Scientist: This site mixes exposed hydrocarbon with charged side chains and open stretches of backbone, so a binder must cover greasy surface without stranding polar groups. The target is a helix-turn-helix domain-containing protein from an unclassified Methylobacterium.

The target sequence is: MHSTPCCLIPFDRREGLSLAQAAKIAGKSVDTVRLWCLNHDIGRRVGGGSWVVSRVALTMFLDDDRHALNAYLSGSRSEQDVAPYFHRLGLDSLLRDWARSA

The starting minibinder, of 90 residues, is: SYEAEINGKKLALERLGEETVVKLSGVDLSIAKAFAKKAEELVKKYGDPNVTMVGFDGRYFVFVVAESEDEAKRFFEIIKNSEELKKILQ

Folding the sequences together gives this model.
Amino acid sequence: MHSTPCCLIPFDRREGLSLAQAAKIAGKSVDTVRLWCLNHDIGRRVGGGSWVVSRVALTMFLDDDRHALNAYLSGSRSEQDVAPYFHRLGLDSLLRDWARSA
Amino acid sequence: SYEAEINGKKLALERLGEETVVKLSGVDLSIAKAFAKKAEELVKKYGDPNVTMVGFDGRYFVFVVAESEDEAKRFFEIIKNSEELKKILQ
Repeated sequence: MHSTPCCLIPFDRREGLSLAQAAKIAGKSVDTVRLWCLNHDIGRRVGGGSWVVSRVALTMFLDDDRHALNAYLSGSRSEQDVAPYFHRLGLDSLLRDWARSA
Repeated sequence: SYEAEINGKKLALERLGEETVVKLSGVDLSIAKAFAKKAEELVKKYGDPNVTMVGFDGRYFVFVVAESEDEAKRFFEIIKNSEELKKILQ
């Protein structure tokens, strides 16, 4: 039994990549990245529409940082194992916006 | 609009990108867990929710993600009017 992963929740376009954009970053096919979304939850369908990949989750996945990815998918955002990825990717404003508005 | 205050905690219907969600504003972990569990039990009788908790800087928020705006509005009303959830937020 699998818990529901928190990929791209809350949703913000600044975190999001298309499958094609993620594939270019990873050096892989779109089909490969789509399988990663299905099997490793680094992306999801948003609004019943297109697949969106989290640039945060993708980076954790490509670094093989399973601990950070699991924490992120469990809902962690500003904690020690997750926040450095947001900082590294220039997404600190998301953490601040979410903490203030949430 | 769809906003309510329940025992000092804020419940709102919010548009997050292309999704409409019911959001409980930041609470501690124990309240968030209890609220998320009970809210899911209540609303799944009336739709297909994805109920998650998300932590920001030591505070937890509960999001009820719906498949449509109408579903989210329905979930909001169910949650707002629940005496059991009100007790959890005390």

Colleague: Every structure and every change in binding here is predicted, not measured. Mutations are always in the binder, and each variant is built from and compared with the incumbent, the best design so far.

Scientist: What do Glu19Leu and Asn50Ser do? Glu19 forms a salt bridge with target Arg44 and rests against target Val46, while Asn50 grazes target Thr4.

Colleague: Computed binding goes down, and no reliable pose emerges. Leucine cannot pair with arginine, a plausible cost, though Asn50Ser may contribute.

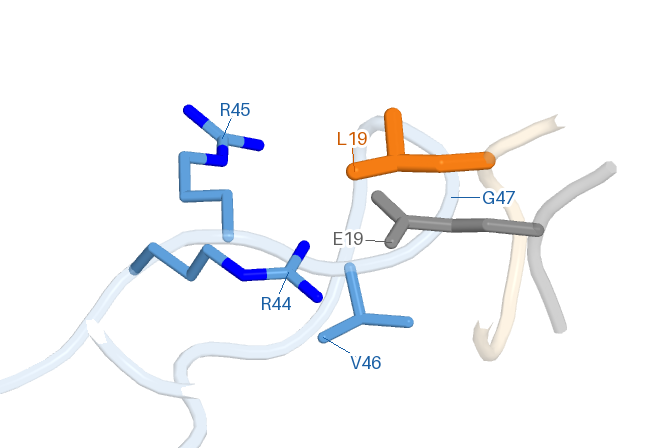
Glu19Leu beside target Arg44 and Val46, with the old side chain gray, the new one orange and target residues blue. Throughout, dashed lines are the polar contacts of just the one model drawn; some don't hold up in repeat predictions, and the text doesn't count them.

Scientist: Suppose Glu19Leu comes with Asp57Leu. The backbone of Asp57, in a loop, hydrogen-bonds to target Ser78.

Colleague: This variant is predicted to bind more weakly, and its placement is uncertain. The missing Glu19 charge is again a suspect.

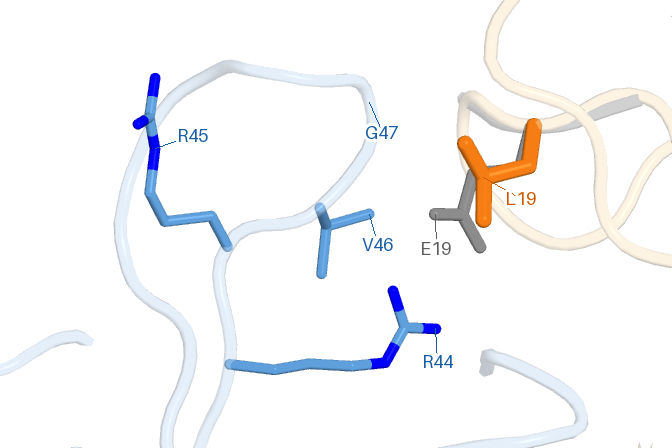
Glu19Leu, overlaid on the earlier pose, near target Arg44 and Val46.

Scientist: And Lys23Met with Gly55Asp? Lys23 brushes target Ser101, and Gly55 shares a backbone hydrogen bond with target Gly75.

Colleague: They are expected to reduce affinity. There is no dependable pose, but the aspartate might be repelled by nearby target Glu79.

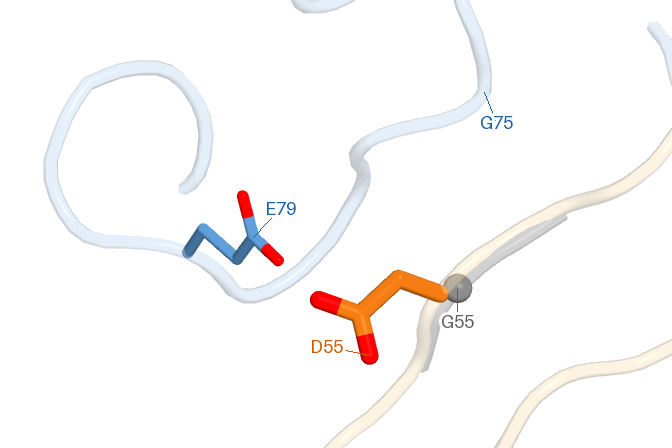
Gly55Asp, overlaid on the earlier pose, near target Gly75 and Glu79.

Scientist: What about Leu16Phe and Glu19Tyr? Leu16 lies against target Pro10, and Glu19 pairs with target Arg44.

Colleague: Computed binding falls, with no settled arrangement. The added aromatic surface apparently cannot replace the charge pair.

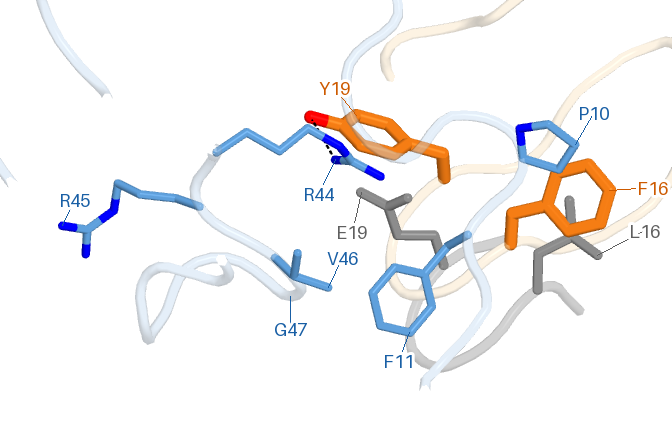
Glu19Tyr and Leu16Phe with target Pro10, Phe11, Arg44 and Val46.

Scientist: How do Thr52Gln and Arg59Met fare? Thr52, on the fourth strand, contacts target Cys6 and Ile9, and Arg59 just reaches target Ala102.

Colleague: Computed binding goes up sharply, and this becomes the incumbent. Gln52 keeps both contacts and adds a hydrogen bond to the backbone of target Thr4, probably thanks to its longer reach. Met59 has no lasting contact, while binder Lys23 gains a hydrogen bond to target Ser101. Either mutation could contribute.

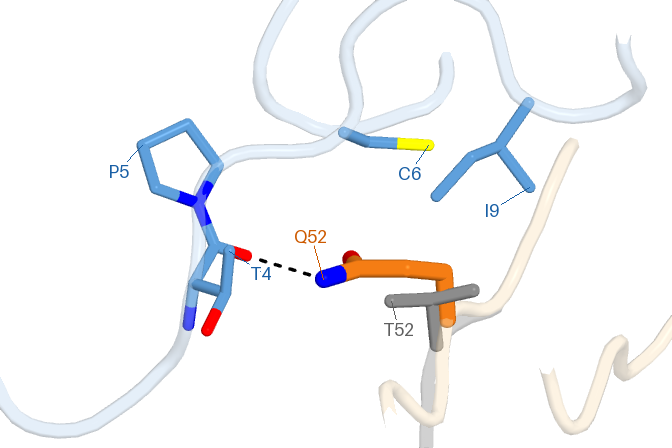
Thr52Gln with target Thr4, Pro5, Cys6 and Ile9.

Scientist: What about Phe61Trp and Phe63Met, on the fifth strand? Phe61 meets target Ala102, and Phe63 covers target Ile9 and Pro10.

Colleague: The variant is predicted to bind more weakly. Both replacements keep the same partners, so the contacts leave the loss unexplained.

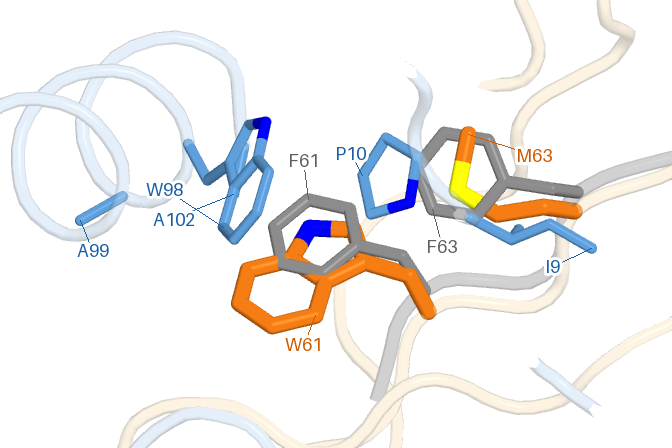
Phe63Met and Phe61Trp with target Ile9, Pro10 and Ala102.

Scientist: And Asn50Leu with Val54Tyr? Asn50 now rests on target Thr4, and Val54 sits against target Ile9, Pro10 and Arg77.

Colleague: Computed binding drops steeply, leaving no trustworthy pose. Tyrosine may be too bulky for valine's place, although its effect is not isolated.

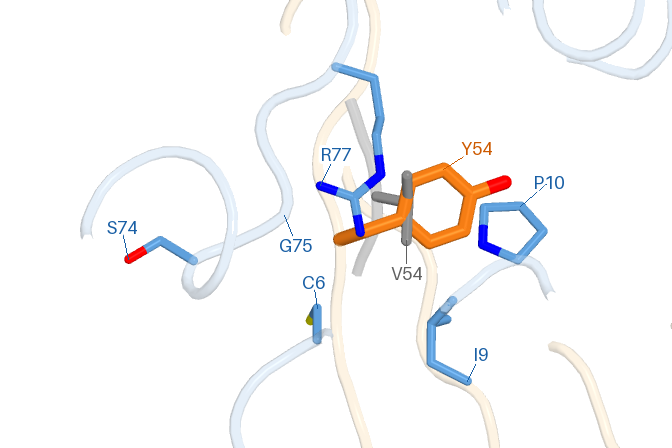
Val54Tyr among target Ile9, Pro10 and Arg77.

Scientist: Glu19Asp and Val54Ser both shrink side chains. Val54 has those same neighbors, and Glu19 now bonds to the backbone of target Gly47 besides meeting target Arg44 and Val46. What happens?

Colleague: The pair is expected to reduce affinity greatly, and the binder cannot be placed reliably. Aspartate keeps the charge but may lack the reach, while serine gives up nonpolar surface.

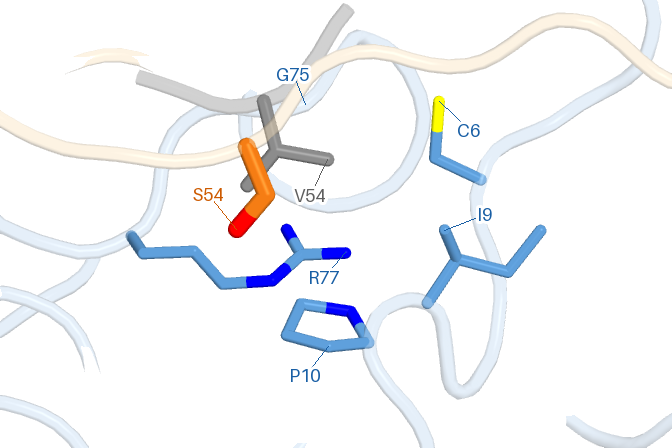
Val54Ser among target Ile9, Pro10 and Arg77.

Scientist: What about Glu19Trp, replacing that same glutamate, with Met53Ser? Met53 only skims target Cys6, Ser74 and Gly75.

Colleague: Much weaker binding is predicted, without a clear pose. That fits a need for glutamate at 19, though every replacement has come with another mutation.

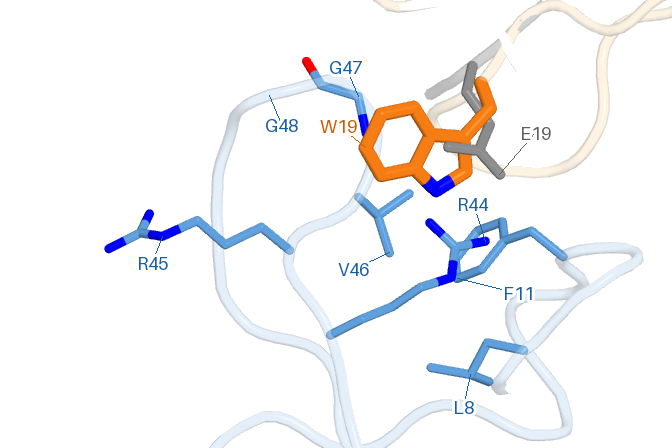
Glu19Trp, overlaid on the earlier pose, near target Arg44, Val46 and Gly47.

Scientist: How about Asn50Ala and Phe61Val, where the old residues touch target Thr4 and Ala102 respectively?

Colleague: Computed binding goes far down. Val61 still meets target Ala102, but Ala50 hardly reaches target Thr4, and binder Leu16 loses its packing against target Pro10. The smaller side chains may loosen the fit.

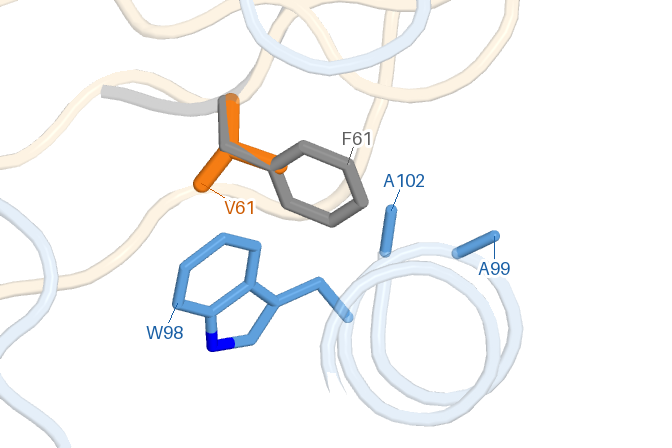
Phe61Val beside target Trp98, Ala99 and Ala102.

Scientist: And Val54Ala with Asp57His? Val54 contacts target Ile9, Pro10 and Arg77, and the Asp57 backbone bonds to target Ser78.

Colleague: This variant is predicted to bind far more weakly. His57 keeps that bond and leans on the serine, and binder Glu18 gains packing and a salt bridge with target Arg13. However, Ala54 only grazes its neighbors, and binder Leu16 slips off target Pro10. Since larger and smaller replacements both accompany losses, valine's size probably suits position 54.

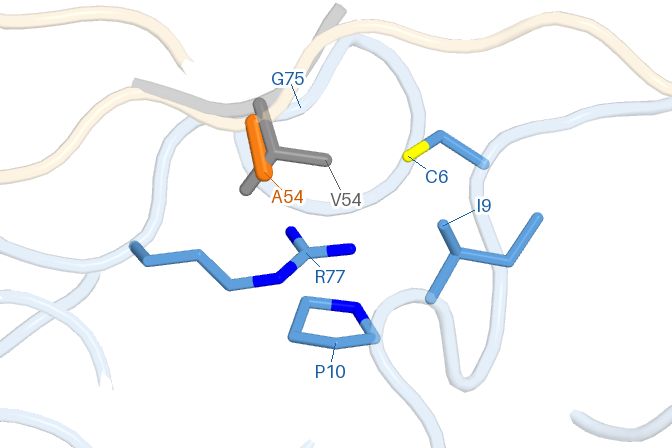
Val54Ala among target Ile9, Pro10 and Arg77.

Scientist: What do Gly55Lys and Phe61Ile do? Gly55 now makes backbone hydrogen bonds with target Gly75 and Arg77, and Phe61 touches target Ala102.

Colleague: They are expected to enhance affinity, and both enter the incumbent. Lys55 keeps the bond to target Gly75, though not Arg77, and lies along target Glu79, forming a salt bridge. Ile61 still meets target Ala102, and binder Glu18 pairs with target Arg13. Complementing the target's glutamate is a plausible benefit that also fits the Gly55Asp result, but Ile61 may share the credit.

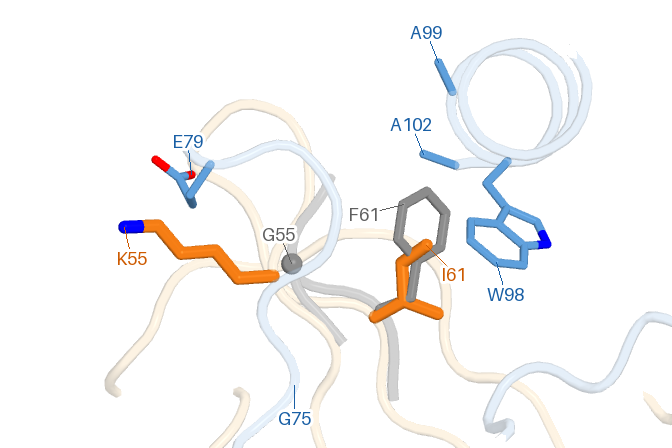
Gly55Lys and Phe61Ile with target Gly75, Glu79 and Ala102.

Scientist: What about Lys23Arg and Phe56Trp? Lys23 bonds to the backbone of target Ser101, and Phe56 nestles among target Arg77, Ser78, Leu95, Trp98 and Ala99.

Colleague: Computed binding goes down. Arg23 keeps its bond, but Trp56 loses target Trp98. Binder Val54 trades target Pro10 for Arg77, to which binder Lys55 gains a backbone bond. The larger ring may shift the strand unfavorably.

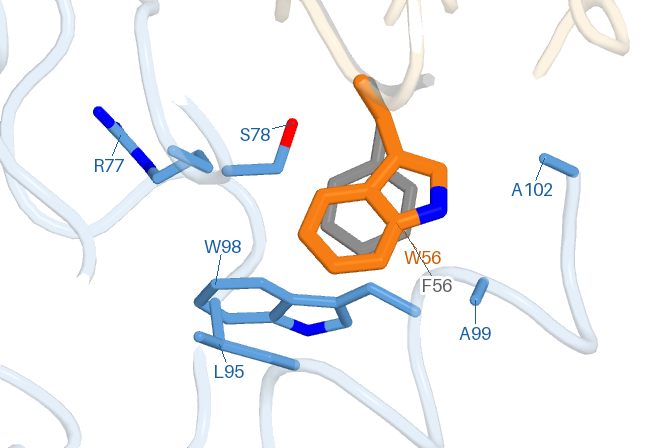
Phe56Trp among target Arg77, Leu95, Trp98 and Ala99.

Scientist: And Leu16Val with Glu19Leu? Leu16 now lightly touches target Pro10 and Phe11, while Glu19 still holds target Arg44, Val46 and Gly47.

Colleague: A large reduction in affinity is expected, and no convincing pose appears. Leucine's side chain offers neither a salt bridge nor a hydrogen bond, which likely matters here too.

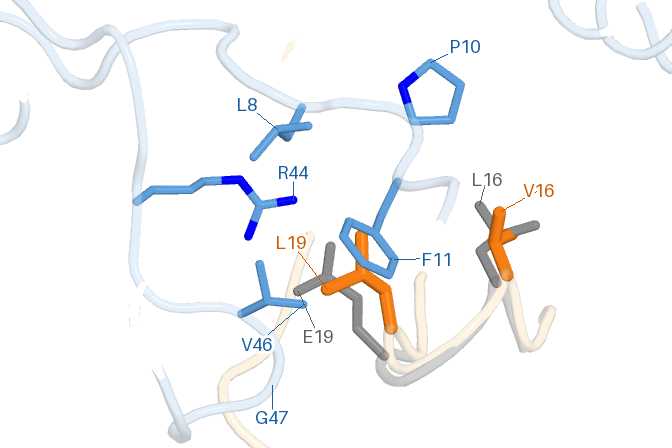
Glu19Leu and Leu16Val, overlaid on the earlier pose, near target Pro10, Phe11 and Arg44.

Scientist: How do Lys10Arg and Glu14Ile fare? Both sit on the second strand, and neither old residue consistently touches the target.

Colleague: The variant is predicted to bind more tightly and becomes the incumbent. Neither new residue makes a lasting contact, but binder Glu67 gains a backbone hydrogen bond with target Gly48. The effect seems indirect, and the contacts do not show how it arises.

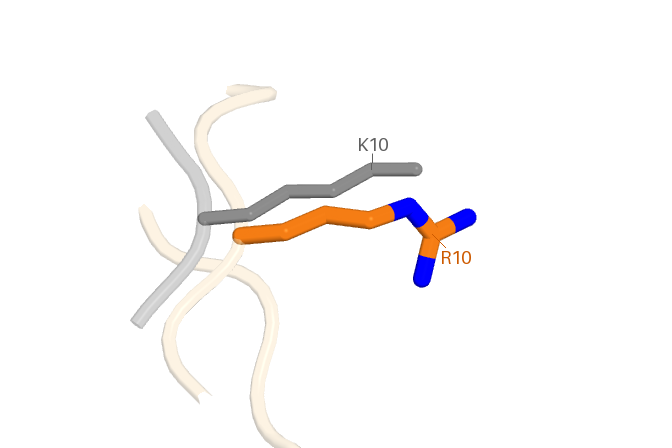
Lys10Arg, with no target residue close enough to draw.

Scientist: What about Glu18Tyr and Lys55Asn? Glu18, in a loop, pairs with target Arg13, and Lys55 with target Glu79.

Colleague: Computed binding falls sharply, and the pose is unresolved. Neither replacement is charged, so losing both salt bridges is a reasonable explanation.

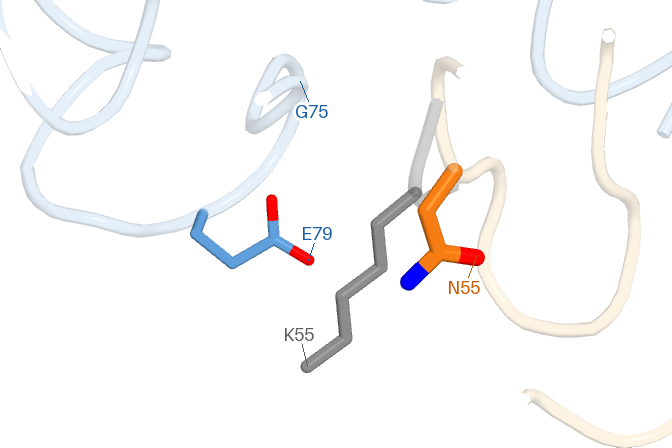
Lys55Asn, overlaid on the earlier pose, near target Gly75 and Glu79.

Scientist: And Val65Tyr with Glu67Lys? Val65 touches target Ile9, and Glu67 has that backbone bond to target Gly48.

Colleague: Weaker binding is predicted. Tyr65 still meets target Ile9, and binder Lys55 gains a backbone bond with target Arg77, but Lys67 has no stable contact and binder Glu18 loses its salt bridge. The charge reversal may unsettle the loop at 67.

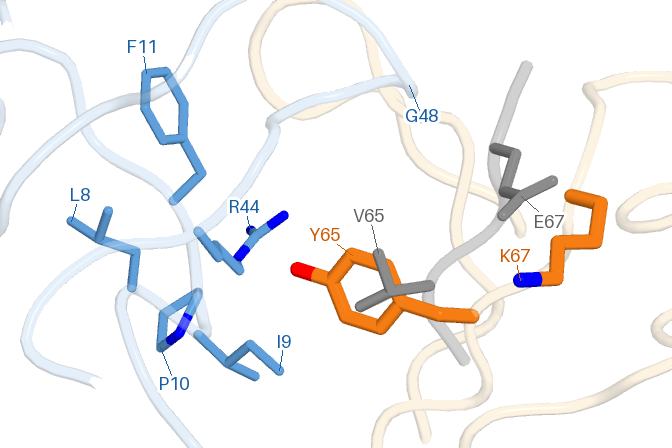
Val65Tyr and Glu67Lys with target Ile9, Arg44 and Gly48.

Scientist: What do Glu18Asp and Gln52Thr do? Glu18 pairs with target Arg13, and Gln52 bonds to target Thr4 while touching target Cys6 and Ile9.

Colleague: They are expected to reduce affinity greatly. Asp18 keeps the salt bridge and Thr52 the packing, but the hydrogen bond to target Thr4 disappears, as does binder Glu67's to target Gly48. This supports the value of glutamine's reach without clearing Glu18Asp.

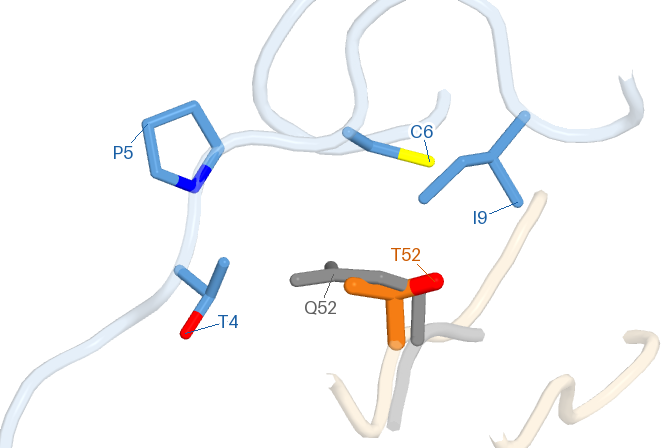
Gln52Thr with target Thr4, Pro5, Cys6 and Ile9.

Scientist: Which design is best overall?

Colleague: The one carrying Lys10Arg, Glu14Ile, Thr52Gln, Gly55Lys, Arg59Met and Phe61Ile. It is predicted to bind far more tightly than the start, with a confidently modelled interface.

Its sequence is: SYEAEINGKRLALIRLGEETVVKLSGVDLSIAKAFAKKAEELVKKYGDPNVQMVKFDGMYIVFVVAESEDEAKRFFEIIKNSEELKKILQ

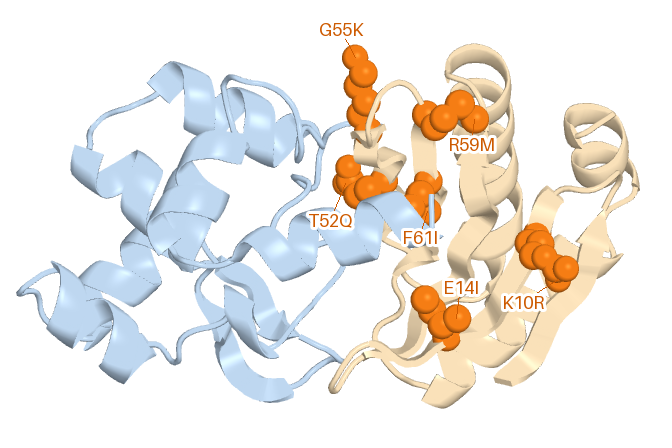
The final complex, with the target pale blue, the binder pale orange and side chains that differ from the start as orange spheres.

Scientist: So what does this target want from a binder?

Colleague: The predictions favor a nonpolar sheet face, with binder Leu16, Val54, Phe63 and Val65 over the target's Ile9 and Pro10 patch, Phe56 against target Arg77 and Trp98, and Ile61 on target Ala102. Around it they favor complementary charges: Glu18 for target Arg13, Glu19 for target Arg44 and Lys55 for target Glu79. Binder Asn50 and the long amide of Gln52 meet target Thr4, Lys23 bonds to target Ser101, and the binder backbone at 55, 57 and 67 bonds to target loops.

Because mutations came in pairs, each preference is an inference. Still, the predictions argue against replacing Glu19, even with aspartate, resizing Val54, shortening Gln52, removing the charge pairs or adding bulkier aromatic rings to this face.